A phenylalanine on one helix of the target, the UPF0122 protein DXA10_02480, lies against neighbouring aromatic rings of a 114-residue nanobody. Around it, helices offer a mixture of nonpolar and charged side chains. All structures and binding effects described here are computed predictions, not measurements.

Target sequence: MAKDLNVTILLDVYGQLLTEKQRNAIDMYYNEDLSLSEIADVIEISRQGVRESIKQGEKHLTNYEEKLGIVERFHNISSKLEKLNALLENTDFDGKDEFYGLIDEISKEI

Starting nanobody: QVQLQESGGGLVQAGGSLRLSCAASGSIFFFNPMGWYRQAPGKQREFVAISWFGIKRYAGSVKGRFTISRDNAKNTVYLQMNSLEPEDTAVYYCNVYKSGVDYWGQGTQVTVSA

Backbone model:
């Protein structure tokens, strides 16, 4: 199974909605770069069981993003903050530091 | 958990350049701020630069001389330091903010001789 960076961000955002087995298998495969056989040894199921857990977990993660769109919303919010930051750089007025502070605070909410 | 490792520090003469690198182990994404801070002996740690999405901001003392850049595919942030001055001498720390937690590297020493 090819590694996909999109799976790791979906796991970060939605991983608590998976079963522990699915979450751990996906984490070990994509984040720790373990083989299916290595994962199978760790969680004490067959290699095919690991493959199935990853496949089902990935399907769930994809469905969650299709329905909830949280990662897409994070990207859109970040893009708008980038535009706001650019406007602030081009405008000279008192109090700009407070606006930069709010941009920073919002970036930490994501 | 995120672990950060800085590299690229050293001794350089005034007017010289250095490039710092910081590699993160763990999942860091486009929406997680990464940046650089520094601490000179006897002083508090101070902000140097931050990179988040398309935003780059700098402390006034380094603006125009330092450039932050980021490679999200490699989970790595860089600090290109040009026109170095003795007052830039400090331990430079990499920082990442994720899920309510600030993560810090061990620091890399930059020493600028007159």
């Amino acid at each position: 199974m090819a590694k996909d960076l999109n799976v790791t961000i979906l796991l970060d955002v939605y991983g608590q909605l998976l079963t522990e087995k699915q979450r751990n298998a996906i984490d070990m495969y994509y984040n720790e770069d373990l083989s299916l056989s290595e994962i199978a040894d760790v969680i004490e199921i067959s290699r095919q069981g690991v493959r199935e857990s990853i496949k089902q977990g990935e399907k769930h993660l994809t469905n969650y993003e299709e329905k909830l769109g949280i990662v897409e919303r994070f990207h859109n919010i970040s893009s708008k903050l980038e535009k706001l930051n650019a406007l602030l750089e081009n405008t000279d007025f008192d109090g700009k530091d407070e606006f930069y502070g709010l941009i920073d605070e919002i970036s930490k909410e994501i | 958990q995120v672990q950060l490792q800085e590299s690229g520090g050293g001794l350089v003469q005034a007017g010289g350049s250095l490039r710092l690198s910081c590699a993160a182990s763990g999942s860091i994404f486009f929406f997680n701020p990464m940046g650089w801070y520094r601490q000179a002996p006897g002083k508090q740690r101070e902000f140097v630069a931050i990179s988040w999405f398309g935003i780059k901001r700098y402390a006034g003392s380094v603006k125009g001389r330092f450039t932050i850049s980021r490679d999200n595919a490699k989970n790595t942030v860089y600090l290109q330091m040009n026109s170095l001055e003795p007052e830039d001498t400090a331990v430079y720390y990499c920082n990442v903010y994720k899920s309510g937690v600030d993560y810090w590297g061990q620091g890399t020493q930059v020493t600028v001789s007159a």

Residues are numbered sequentially along each chain, not by an antibody scheme. In the nanobody's CDR1, F29, F30 and F31 cover a patch around target I9 and that phenylalanine, F74. In CDR2, W52, F53 and I55 follow the target helix from H75 to N85. Binder R57 and K98 form salt bridges with target D104 and D12, respectively. Each trial makes swaps in the parent sequence, meaning the best nanobody so far, and is compared with it.

After D102E, the binder in trial 1 is predicted to lose affinity relative to the parent sequence. This CDR3 aspartate has no stable contact with the target, and the variant cannot be placed reliably. Glutamate keeps the charge and adds only a methylene group, so the contacts leave the loss unexplained.

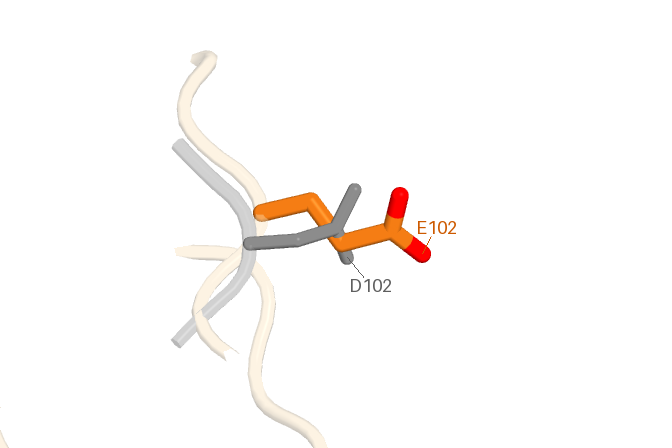
The D102E swap, with the old side chain gray and the new one orange; target residues, blue in close-ups, are here too distant to be drawn. Throughout, dashed lines are the polar contacts of just the one model drawn; the discussion ignores those that don't recur across predictions.

In trial 2, the predicted consequence of P33K+Y58K is weakened binding. Binder P33 in CDR1 only grazes target S107, and Y58 in CDR2 has no steady partner. The variant yields no dependable model of the complex, so neither lysine can be singled out.

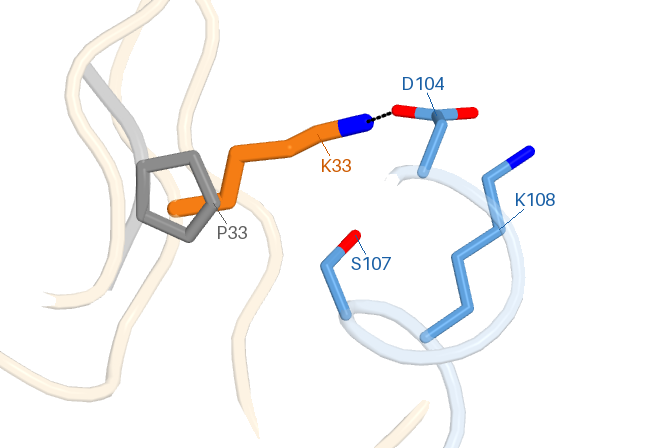
The P33K swap near target D104, S107 and K108.

Once P33K+R57G is introduced in trial 3, the nanobody is expected to become a far weaker binder. Binder R57 rests against target Y100 and pairs with D104, and glycine has no side chain for either job. That is a plausible cost, although the variant's position is too uncertain to confirm it.

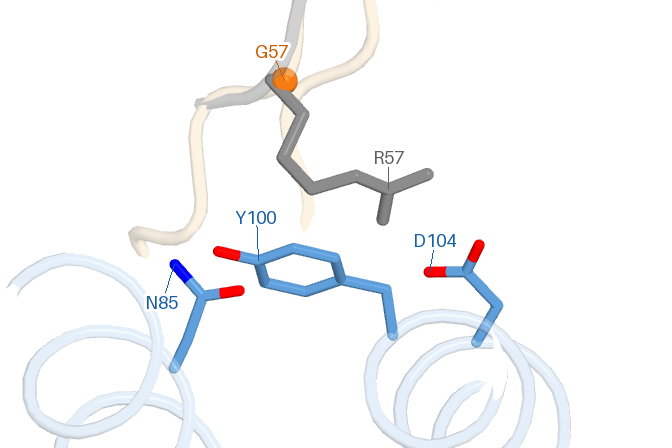
The R57G swap, overlaid on the parent's pose, with target N85, Y100 and D104.

After S27N+Y97D in trial 4, the binder shows a large computed loss in affinity. In the parent, S27 of CDR1 hydrogen-bonds to target N31, and Y97 of CDR3 lies against target K108. Aspartate might attract that lysine, but it lacks a ring to support the lysine's hydrocarbon stem. No clear binding mode emerges, and either swap could be responsible.

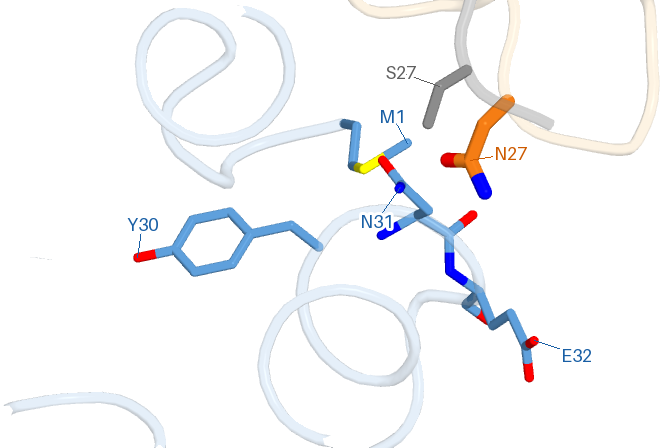
The S27N swap near target M1, Y30, N31 and E32.

The modelled consequence of P33K+F53M, trial 5, is strengthened binding. Where proline only skimmed the surface, K33 forms a salt bridge with target D104, despite the like charge of target K108 nearby. Binder F53 lay across target H75, S78, S79 and E82, whereas M53 contacts F74, S78, L81 and I110 and makes a backbone hydrogen bond with S78. Next to it, W52 exchanges target S78 for I103 and I106.

Flexible methionine may reach nonpolar surface that a rigid ring cannot. Since P33K also appears in earlier losses, its value may depend on its companion, but neither swap is tested alone. Both enter the parent sequence.

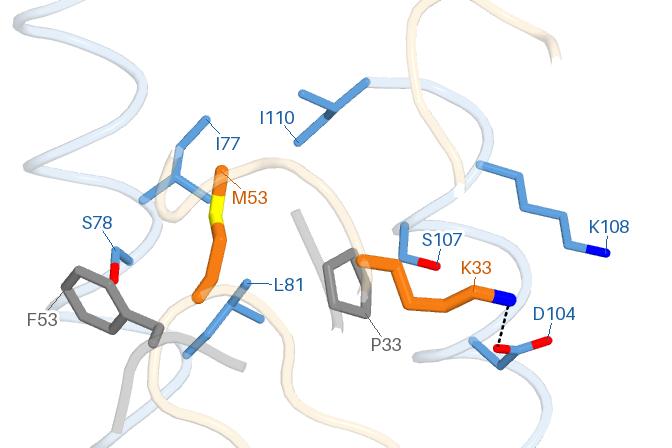
The F53M and P33K swaps among target I77, S78, L81, D104, S107, K108 and I110.

With Y58K introduced alone in trial 6, the nanobody becomes a much weaker binder in the prediction. Y58 still makes no lasting target contact, and the variant has no trustworthy placement. The loss belongs to this swap, but the contacts do not account for it.

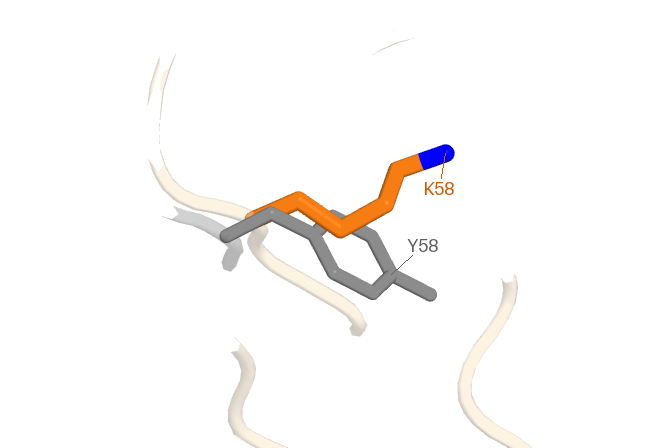
The Y58K swap, with no target residue near enough to be drawn.

After R57G+S99H in trial 7, the binder is predicted to show a large gain in affinity. Arginine's contact with target Y100 dwindles to a light touch from glycine, while framework F47 now meets that ring, binder I50 meets target D104, and M53 reaches target I77. In CDR3, H99 hydrogen-bonds to target D12, where serine had no steady partner. Binder S27 loses its bond to target N31, and F31 leaves target I110.

Removing arginine may let nonpolar side chains approach, and unlike in trial 3, M53 and H99 are now present. The longer reach of histidine may matter just as much. Both swaps are carried forward.

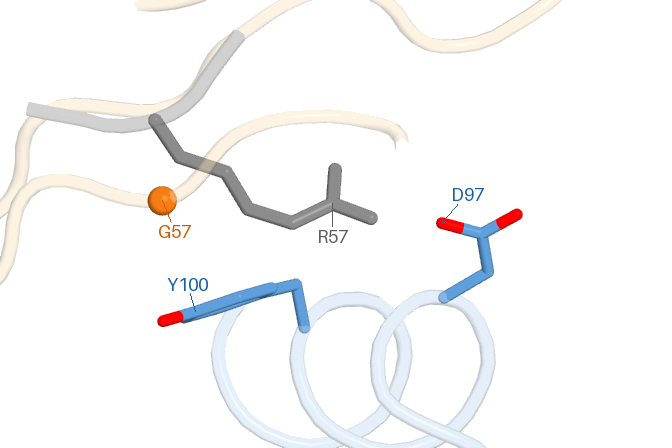
The R57G swap beside target D97 and Y100.

For F30P+F31M in trial 8, the computed consequence is greatly weakened binding. In the parent, F30 covers target F74, H75 and S78, while F31 covers I9, V13 and F74. The variant cannot be positioned with confidence. Losing both rings probably strips nonpolar packing from this patch, and proline may also distort CDR1.

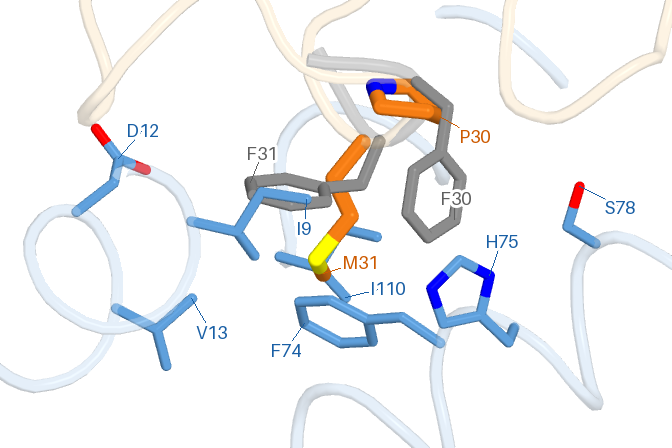
The F30P and F31M swaps, overlaid on the parent's pose, with target I9, V13, F74, H75 and S78.

Once G57D is made in trial 9, the nanobody is expected to bind far more weakly. Glycine sits at the edge of target Y100, and no reliable arrangement is found for aspartate. Added bulk, a negative charge near the target's acidic residues, or lost backbone freedom could each contribute.

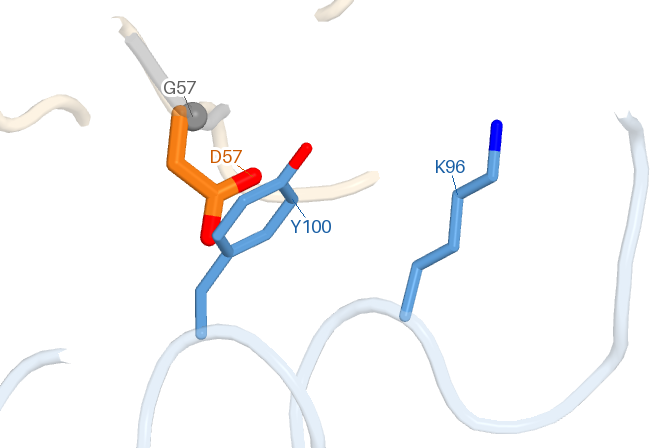
The G57D swap, overlaid on the parent's pose, with target K96 and Y100.

After K33Y+G57V in trial 10, predicted affinity falls far below that of the parent sequence. Binder K33 pairs with target D104 and leans on S107, and neutral tyrosine cannot keep the salt bridge. Valine adds a branched side chain where glycine just reaches target Y100. Either could do harm, but the variant's geometry is unresolved.

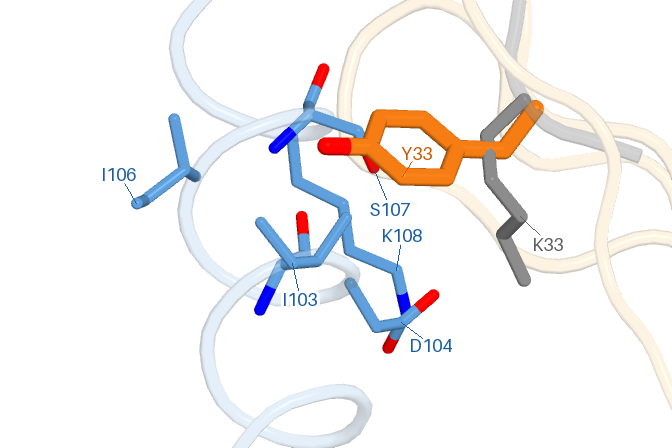
The K33Y swap, overlaid on the parent's pose, with target I103, D104, I106, S107 and K108.

In trial 11, the expected consequence of I55W+Y97V is sharply weakened binding. Binder I55 nestles among target L81, N85, Y100 and I103, a space that may be too small for tryptophan. Valine, in turn, may be too short to reach target K108 as Y97 does. There is no credible model of the complex to distinguish these possibilities.

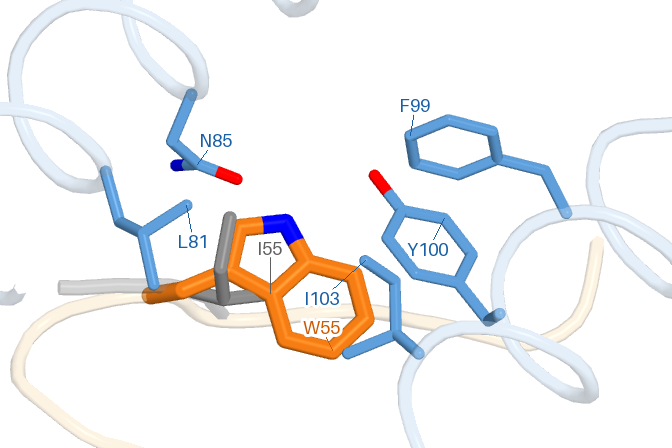
The I55W swap, overlaid on the parent's pose, with target L81, N85, F99, Y100 and I103.

Once Y58K is introduced into the current parent in trial 12, the nanobody is predicted to become a tighter binder. Y58 brushes target D97 and Y100, and K58 touches K96 and Y100 just as lightly. Framework K63 gains contact with target K96, but these changes hardly explain the gain.

The same swap causes a large loss in trial 6, and the two parents differ only by R57G+S99H. Perhaps lysine is easier to accommodate once the adjacent positive arginine is gone. K58 joins the parent sequence.

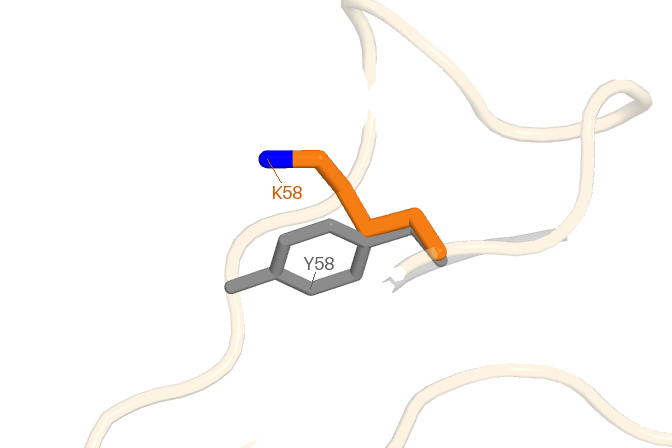
The Y58K swap, with no target residue within drawing distance.

After I55L+Y97L in trial 13, the binder shows a modelled loss in affinity. L55 keeps target L81 and N85 but trades Y100 for I103. L97 retains the tyrosine's contact with target K108 and adds S107, while binder K63 leaves target K96. Both positions remain engaged, which suggests that side-chain shape matters beyond simple hydrophobicity.

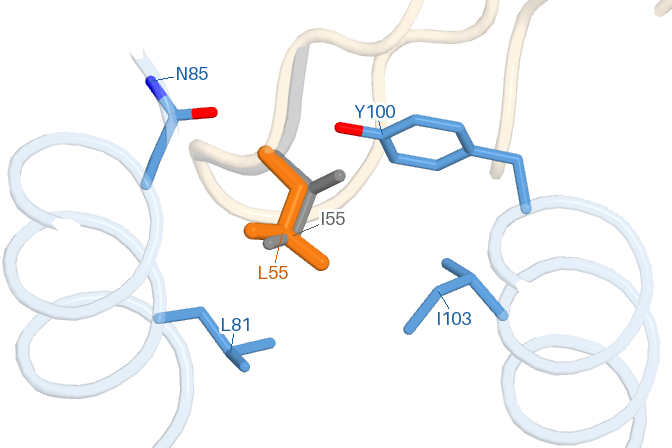
The I55L swap among target L81, N85, Y100 and I103.

The predicted consequence of G57S+A59V, trial 14, is much weaker binding. Serine presses on target Y100 more fully than glycine does, while V59, also in CDR2, loses alanine's faint contact with target D97. Binder I55 shifts from target Y100 to I103, and K63 leaves target K96, as in trial 13. Even a small side chain at 57 may disturb the fit around Y100, though valine could share the blame.

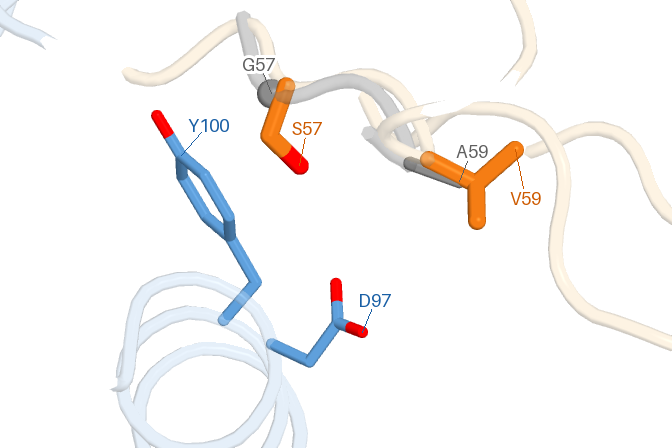
The G57S and A59V swaps beside target D97 and Y100.

Once F31I+M53D is in place in trial 15, the nanobody is computed to be a far weaker binder, with no well-defined bound position. In the parent, F31 meets target V13 and F74, and M53 sits among F74, I77, S78, L81 and I110. Burying a carboxylate in such oily surroundings is probably costly, and isoleucine may not replace the broad face of the ring.

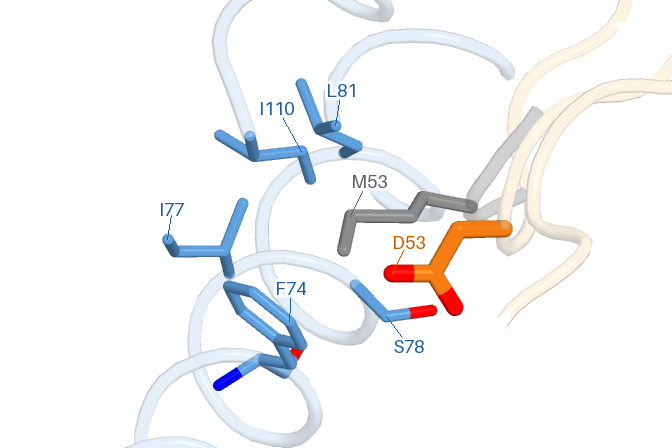
The M53D swap, overlaid on the parent's pose, with target F74, I77, S78, L81 and I110.

After F29I+G54L in trial 16, the binder is expected to suffer a large loss in affinity. I29 keeps the phenylalanine's partners, target T8, I9 and D12. In CDR2, G54 skims target S78, L81, E82 and N85, whereas leucine bears on E82. Although binder S27 and F31 gain contacts, F30 loses target F74, and M53 loses I77 and the backbone hydrogen bond with S78. Leucine may wedge the loop away from the helix, but its effect is not isolated.

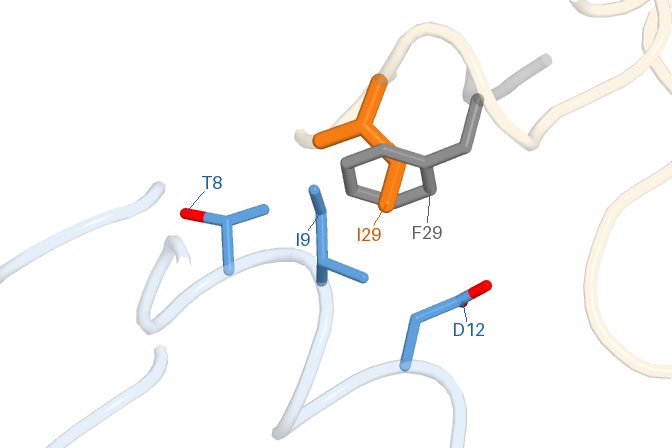
The F29I swap beside target T8, I9 and D12.

The best design overall is that of trial 12, P33K+F53M+R57G+Y58K+S99H, which is predicted to bind far better than the starting nanobody.

Final sequence: QVQLQESGGGLVQAGGSLRLSCAASGSIFFFNKMGWYRQAPGKQREFVAISWMGIKGKAGSVKGRFTISRDNAKNTVYLQMNSLEPEDTAVYYCNVYKHGVDYWGQGTQVTVSA

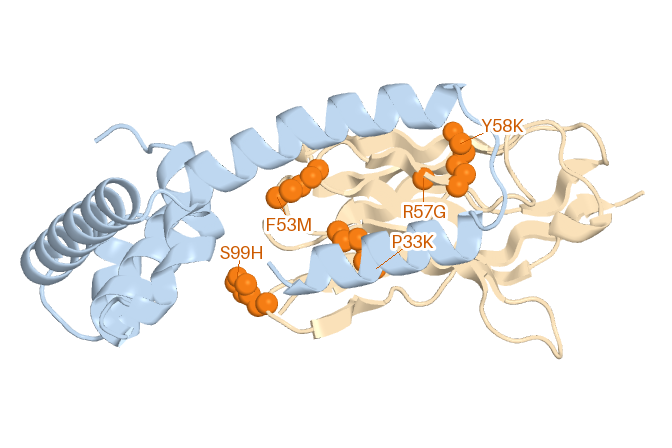
The whole final complex, with the target pale blue, the binder pale orange, and side chains that differ from the start as orange spheres.

Against this target, the predictions favor a nonpolar core flanked by complementary charges. Binder F29, F30 and F31 lay aromatic rings over target I9, V13 and F74. W52 and flexible M53 cover the surface around target L81 and I110, while F47, I50 and I55 gather around target Y100. At the edges, the favored binder offers lysine at 33 to target D104, lysine at 98 and hydrogen-bonding histidine at 99 to D12, and lysine at 63 to D92. Tyrosine at 97 and aspartate at 102 engage target K108.

In this setting, the predictions also favor glycine at binder positions 54 and 57, and they favor lysine at 58 only alongside G57 and H99. They argue against charge at 53, extra bulk at 54, 55 or 57, and removal of the rings in CDR1 or at 97. Most of these cautions rest on paired swaps, and a swap's value can reverse when the surrounding sequence changes.